Scientist: The target is a bacterial DUF4258 domain-containing protein, and the site mixes aromatic and aliphatic side chains on its strands with an acidic loop and an arginine-bearing loop. How does an antibody Fv cover the greasy parts while accommodating the charges beside them?

The target sequence is: MSRDKKQGHEMGWTTVVWNDDPQDGNIEHVEQHGLTVEEVEHVLSDFDRMEVSRRSGLPIIFGFLPDGRRVAVVIEEFDDSTVYPVTAFEVRV

The starting Fv is: VH: QVQLVQSGAEVKKPGASVKVSCKAFGYTFTFYLIHWVRQAPGQGLEWVGWIFPYIGLTNYAQKFQGRVTMTRDTSISTAYMELSRLRSDDTAVYYCARSKPGIGGLDIWGQGTMVTVSS VL: DIQMTQSPSSVSASVGDRVTIACRASESIYLSLNWYQQRPGKAPQLLIYAASTLQSGVPSRFSGSGSGTDFTLTINSLQPEDFATYYCQQTFKLPWTFGGGTKLEIK

Backbone model:
Amino acid sequence: MSRDKKQGHEMGWTTVVWNDDPQDGNIEHVEQHGLTVEEVEHVLSDFDRMEVSRRSGLPIIFGFLPDGRRVAVVIEEFDDSTVYPVTAFEVRV
Amino acid sequence: QVQLVQSGAEVKKPGASVKVSCKAFGYTFTFYLIHWVRQAPGQGLEWVGWIFPYIGLTNYAQKFQGRVTMTRDTSISTAYMELSRLRSDDTAVYYCARSKPGIGGLDIWGQGTMVTVSS
Amino acid sequence: DIQMTQSPSSVSASVGDRVTIACRASESIYLSLNWYQQRPGKAPQLLIYAASTLQSGVPSRFSGSGSGTDFTLTINSLQPEDFATYYCQQTFKLPWTFGGGTKLEIK
């Protein structure tokens, strides 16, 4: 069952946690998919769909970047205001 | 070999504090959350809280808020849990366990530290 | 807090039996459910995460199913080493919470 159609502004996330460890950090994970920290934060603030990832059981959100790319971000909510982007990738529209 | 090794058993009087250590081996300590879970004799598992060593962020179960402090020393890959104002119902085995942010469960557990609180 | 209710609290079974253990969440946790095995005197060990994903090294006779509020751990062809206590745990919402446990006993 997906978490239907929530806008990013409906979530109270004020802090996004980024780990720059080159082996285990999430910055490296998203950059390997051709995305930047700024692009992922854009999606976190302005997404139009939330589902549950079938692989991990975690929330996955979907949004458009200003350049038109559709991006999925798998997240973990550390608390009501703090989110950890686990990975992010472009998806086909 | 990935493992978590905890400090030895403790016997404490009511009102005292205890600090349990959990040293990580064989993996990048800062990437994994360290959870603390306790188990009173003959009872189930109770989550106490976690620390994310990379930034030192902590989250505690409400019942321990104000009595528990979780810290870490990244230079020696060690997490700590300190529980203060001990009472007899804090008698339990205290486990540390790791989880990767975002996926999986508590995939590696320490051996447990028995904390006995008695007068 | 999300309460996790396990049933039964104990079950007696024989080697070779098929056993099912239920876990129910007080609100939807989607697929954010893990299963652990704990043998007497030992730390728990992860069996299943994300409701149905088998942890590396866990025998295929273990399986998990369910989503939302109702979850099941199944052990097919019970082996002597499977007599232990089993716990479910939700990871959807802090604080993480465990079920009360199900003790699986021989006969």

Colleague: We can compare variants to see. Every structure and every effect on binding here comes from a model's prediction, with nothing measured. Numbering runs sequentially along each chain, and I call the antibody's residues heavy or light.

At the start, heavy Leu33, Trp50, Phe52, Leu57 and Pro101 gather around target Phe78. Heavy Thr28, Phe31 and Tyr54 meet the acidic loop, while the first light-chain binding loop lies along the target stretch from Val52 to Gly57.

Scientist: What does light L31V do in that loop?

Colleague: The modelled interface improves, and this variant becomes the current lead. Light Leu31 rests against target Val52 and Arg54, whereas the shorter valine sits against target Ser56, which light Ala50 stops contacting. A compact, branched side chain may let the two loops settle together more comfortably.

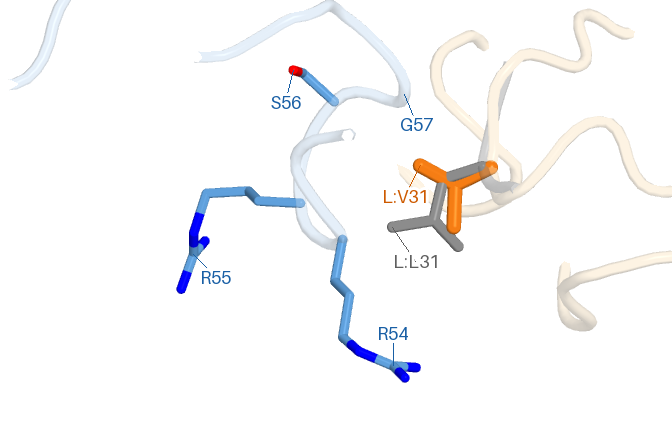
Light L31V near target Arg54, Arg55, Ser56 and Gly57, with the old binder laid onto the new pose, the old side chain gray, the new one orange and target residues blue. Throughout, dashed lines are the polar contacts of just the one model drawn; the text goes by what most predictions agree on, which may be fewer bonds.

Scientist: And its neighbor, with light Y30E?

Colleague: That variant is far less likely to bind, by the model, so the lead stands. Light Tyr30 covers target Val52, and with glutamate there the antibody cannot be placed reliably. A broad ring suits a hydrophobic neighbor, while a carboxylate would presumably have to shed water for little return.

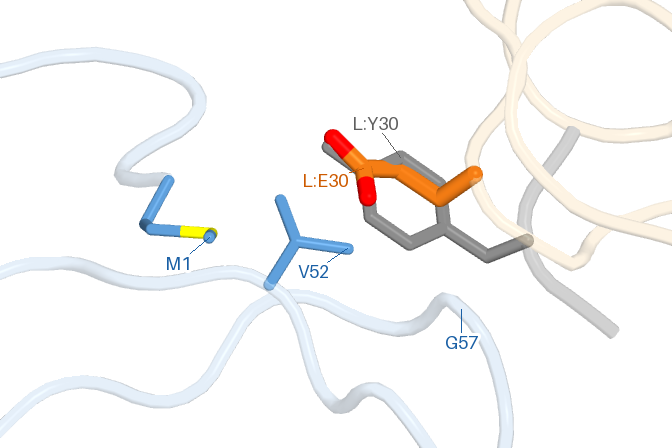
Light Y30E with target Met1, Val52 and Gly57.

Scientist: How about heavy Y32H, in the first heavy-chain loop?

Colleague: Predicted binding is essentially unchanged, and the lead keeps tyrosine. Heavy Tyr32 both touches target Asp24 and hydrogen-bonds to it. Histidine retains the contact without the bond, which suggests that this bond adds little, perhaps because water can serve the aspartate equally well.

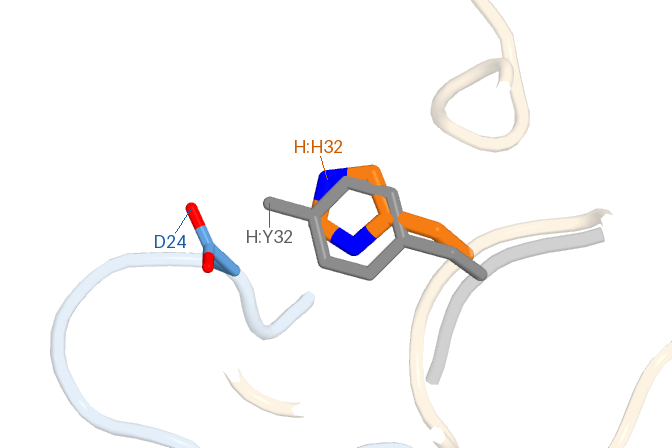
Heavy Y32H beside target Asp24.

Scientist: What happens when heavy P101V is paired with light S32E?

Colleague: The calculation strongly disfavors the pair, and neither is kept. In the lead, heavy Pro101 in the third loop lies against target Phe78 and Tyr84, and light Ser32 hydrogen-bonds to the backbone of target Ser56. The variant has no dependable bound arrangement. Valine gives up proline's rigid ring, and glutamate replaces a small hydroxyl group with a longer, charged arm, but this comparison cannot divide the blame.

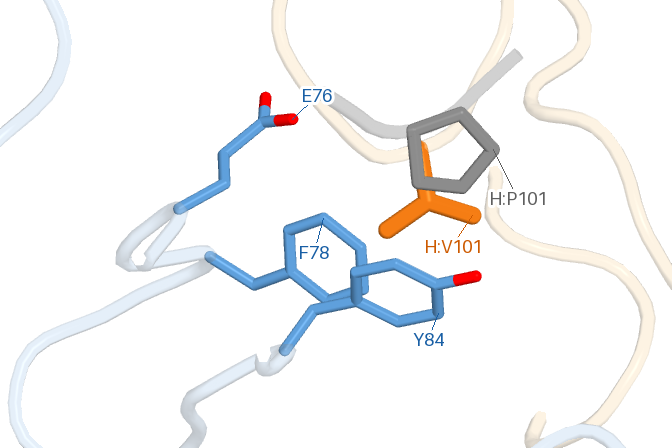
Heavy P101V laid onto the earlier design's pose, with target Glu76, Phe78 and Tyr84.

Scientist: And heavy G102S together with light S32D?

Colleague: They are expected to reduce affinity greatly, so the lead is unchanged. Heavy Gly102 uses its backbone to hydrogen-bond to target Glu76, and light Ser32 has its bond to the target Ser56 backbone. The model finds no trustworthy placement once both are replaced. Crowding at the glycine position or an unwelcome charge on the light chain could each contribute.

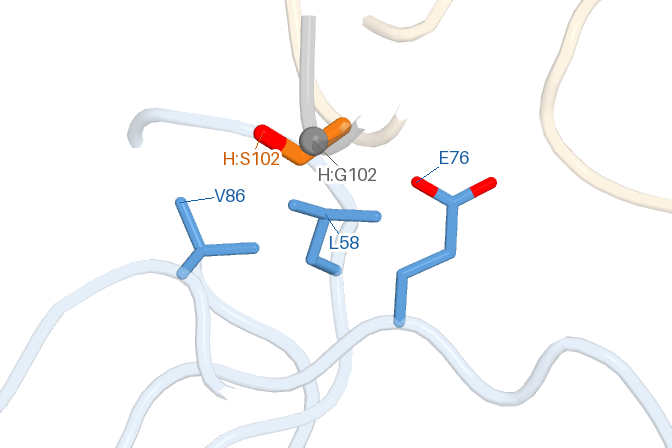
Heavy G102S laid onto the earlier design's pose, with target Leu58, Glu76 and Val86.

Scientist: What about smaller residues at two positions, heavy L57V and heavy P101G?

Colleague: The modelled interface deteriorates sharply, and both are set aside. Heavy Leu57, in the second loop, contacts target Phe78, Asp79 and Thr82, while heavy Pro101 meets target Phe78 and Tyr84. The variant's position is too uncertain to read contacts from. My inference is that the pair removes hydrophobic surface around the same target ring, and glycine may also loosen the third loop.

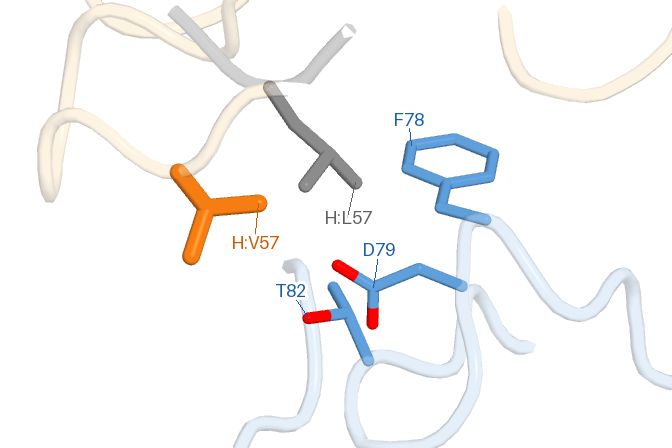
Heavy L57V with target Phe78, Asp79 and Thr82.

Scientist: How does heavy G102P fare alone?

Colleague: By the model it is less likely to bind, so glycine stays. Proline touches target Leu58 and Val86, but the backbone bond from this position to target Glu76 disappears, as fits a residue with no amide hydrogen. Heavy Ile103 now contacts target Glu76 and bonds to it through the backbone, and light Tyr30 reaches target Gly57. Those gains apparently fall short of making up for the glycine.

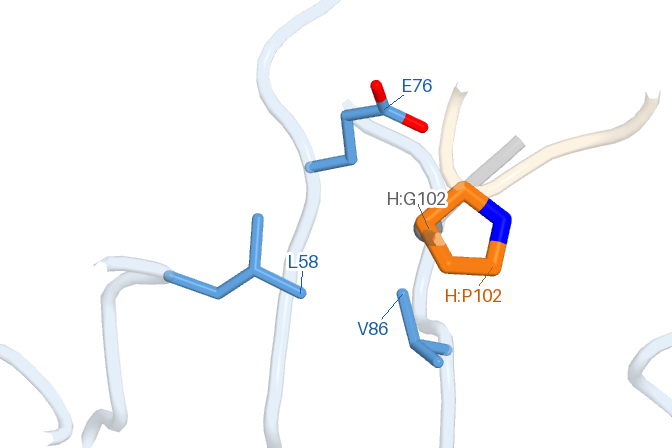
Heavy G102P with target Leu58, Glu76 and Val86.

Scientist: What does light S32E do without a partner?

Colleague: It is heavily disfavored by the calculation and is dropped. The serine that bonds to the target Ser56 backbone is gone, and no reliable complex emerges. Glutamate alone is therefore enough for a large predicted loss, whether through charge, size or the missing hydroxyl. That leaves the separate effect of heavy P101V unknown.

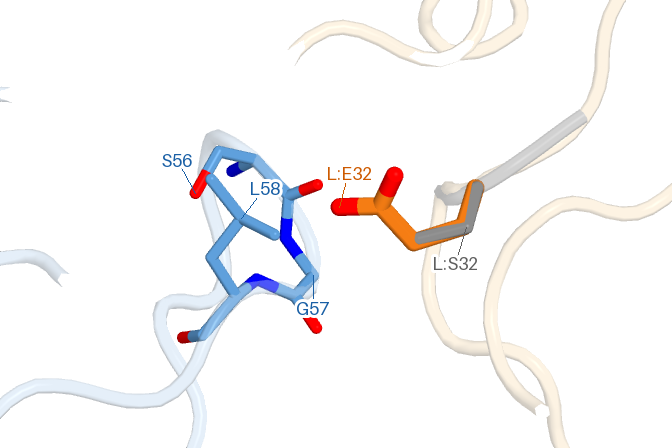
Light S32E laid onto the earlier design's pose, with target Ser56, Gly57 and Leu58.

Scientist: Suppose heavy P101I comes with light V31L, restoring that leucine?

Colleague: A large drop in affinity is expected, and the lead holds. Heavy Pro101 against target Phe78 and Tyr84, and light Val31 against target Ser56, give way to a complex the model cannot settle. The leucine undoes an earlier gain, so isoleucine cannot take all the blame. These proline replacements all score as losses, though each has a companion substitution.

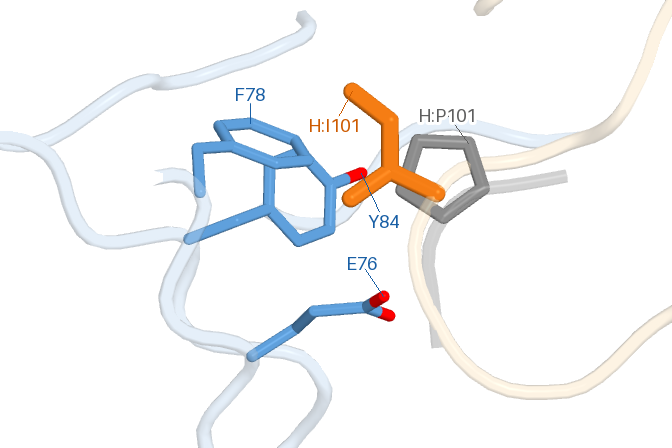
Heavy P101I with target Glu76, Phe78 and Tyr84.

Scientist: What is the effect of heavy L33F?

Colleague: It is expected to enhance affinity, and it joins light Val31 in the current lead. In the preceding lead, heavy Leu33 only grazes target Glu76 and Phe78. Phenylalanine makes fuller contact with target Phe78, plausibly because its larger ring fills space that leucine leaves open. The gain comes even though heavy Asn59 loses its hydrogen bond to the backbone of that target residue.

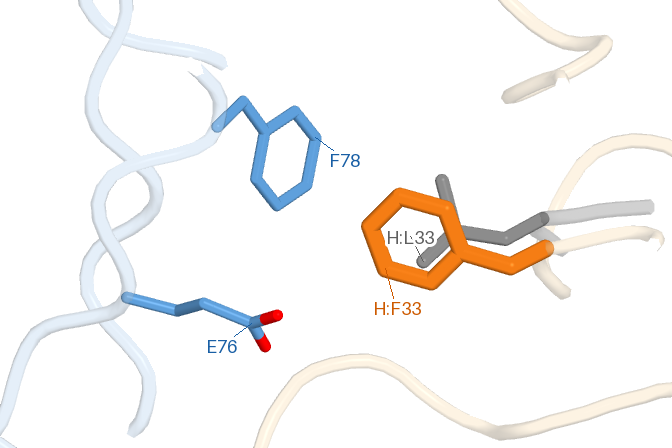
Heavy L33F with target Glu76 and Phe78.

Scientist: And heavy T28Y combined with heavy W50M?

Colleague: The model rates this variant much less likely to bind, and neither change carries forward. In the lead, heavy Thr28 just brushes target Asp21, while heavy Trp50 lies against target Phe78. No credible pose remains afterward. Flexible methionine may be a poor substitute for the flat indole, although a bulky tyrosine by the acidic loop could also be responsible.

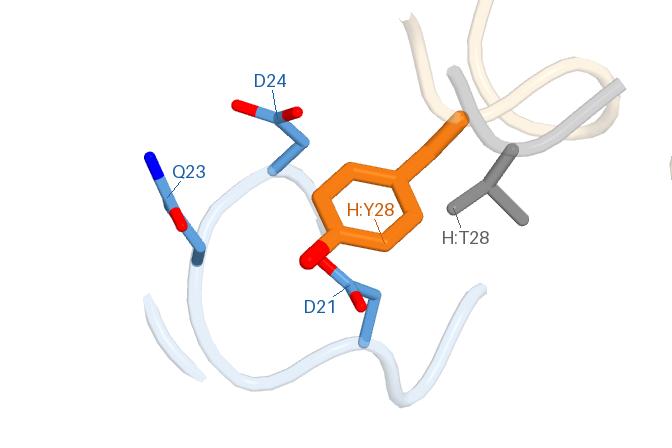
Heavy T28Y with target Asp21, Gln23 and Asp24.

Scientist: What about heavy I55N, in the second loop?

Colleague: The modelled interface deteriorates greatly, so isoleucine remains. Heavy Ile55 makes only glancing contact with target Val17 and Thr82. Asparagine finds no consistent partner, while light Val31 picks up target Arg55. Nonpolar character may matter here, but such small contact changes do not explain so large a loss.

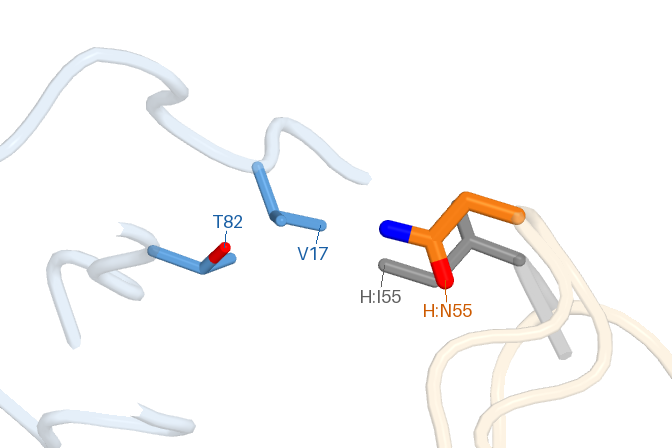
Heavy I55N with target Val17 and Thr82.

Scientist: How does the model treat heavy G102A?

Colleague: It strongly disfavors the substitution, and the lead keeps glycine. Alanine preserves the backbone bond to target Glu76 and adds contact with target Val86, so the contacts alone do not account for the outcome. Since proline also adds contact and loses ground, I suspect this position needs the close approach or backbone angles that glycine allows.

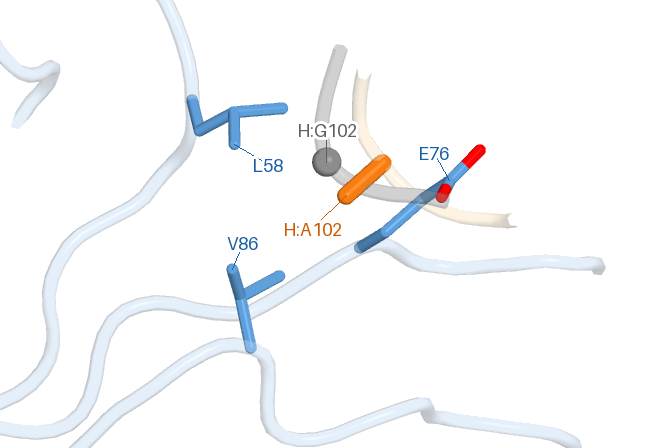
Heavy G102A with target Leu58, Glu76 and Val86.

Scientist: What comes of heavy F31G with light S32R?

Colleague: The calculation favors this variant, and both substitutions enter the current lead. Heavy Phe31 lies against target Asn19 and Asp21, whereas glycine only skims target Asn19 and Asp24. Heavy Thr28 now nestles against target Asp21 and Asp24 and hydrogen-bonds to the latter, while heavy Leu57 loses contact with target Asp79. Light Ser32, by now only faintly touching target Ser56 and Gly57, becomes an arginine resting against that glycine.

Removing the ring may let the heavy loop fit the acidic patch better, and arginine offers more reach, but neither can be credited alone. That arginine is accommodated hints that glutamate's difficulty is charge more than length, although the surrounding sequence differs.

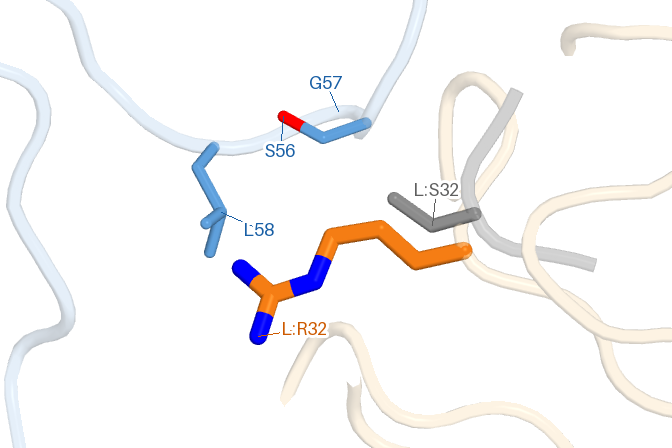
Light S32R with target Ser56, Gly57 and Leu58.

Scientist: And heavy Y32K with heavy L57S?

Colleague: Together they are expected to reduce affinity severely, and the lead stays. Lysine forms a salt bridge with target Asp24, which the tyrosine simply touches. Serine hydrogen-bonds to target Asp79 in place of leucine's contacts with target Phe78 and Thr82. Elsewhere, heavy Thr28 leaves target Asp24 and bonds to target Asp21, heavy Tyr54 loses contact with target Asn19, and light Arg32 bonds to the target Ser56 backbone. The new polar links compete with water and probably cannot repay the lost packing, though the two substitutions are not separated.

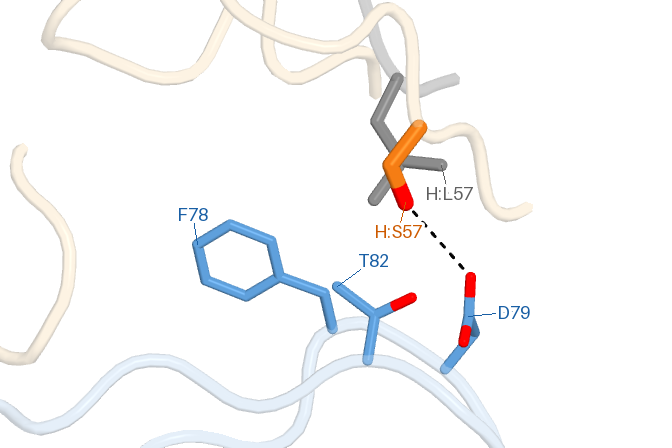
Heavy L57S with target Phe78, Asp79 and Thr82.

Scientist: Which design comes out best overall?

Colleague: The one carrying heavy F31G and L33F with light L31V and S32R. By the model it is far more likely to bind than the start, and its interface is predicted with confidence.

Its sequence is: VH: QVQLVQSGAEVKKPGASVKVSCKAFGYTFTGYFIHWVRQAPGQGLEWVGWIFPYIGLTNYAQKFQGRVTMTRDTSISTAYMELSRLRSDDTAVYYCARSKPGIGGLDIWGQGTMVTVSS VL: DIQMTQSPSSVSASVGDRVTIACRASESIYVRLNWYQQRPGKAPQLLIYAASTLQSGVPSRFSGSGSGTDFTLTINSLQPEDFATYYCQQTFKLPWTFGGGTKLEIK

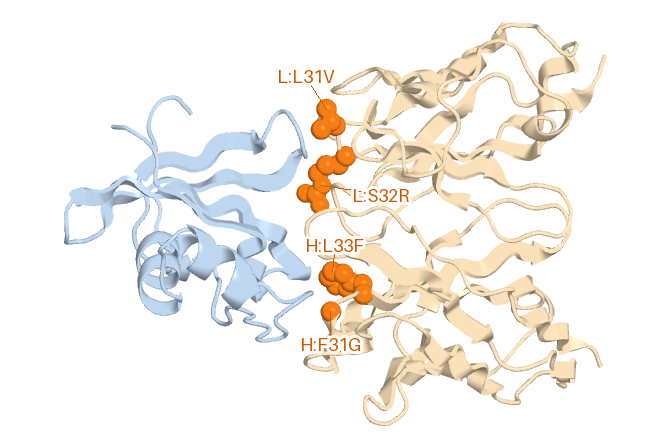
The whole final complex, with the target pale blue, the binder pale orange and the side chains that differ from the start as orange spheres.

Scientist: So what does this target want from a binder?

Colleague: The predictions favor a hydrophobic enclosure for target Phe78, built from aromatic heavy Phe33, Trp50 and Phe52 together with heavy Leu57 and Pro101. Beside it, they prefer heavy Gly102, whose backbone bonds to target Glu76, and nonpolar heavy Ile55 by target Val17.

At the acidic loop, the favored design offers polar partners: heavy Thr28 hydrogen-bonds to target Asp24, heavy Lys100 forms a salt bridge with it, and heavy Tyr54 bonds to target Asp20. Heavy position 32 accepts tyrosine or histidine. On the light chain, the model favors Tyr30 over target Val52, compact Val31 by target Ser56, and Arg32 against target Gly57, the last supported only alongside heavy Gly31.

The predictions argue against glutamate at light 30 or 32, a side chain at heavy 102 and asparagine at heavy 55. With less certainty, since those substitutions come in pairs, they also argue against thinning the enclosure around target Phe78, even in exchange for new hydrogen bonds.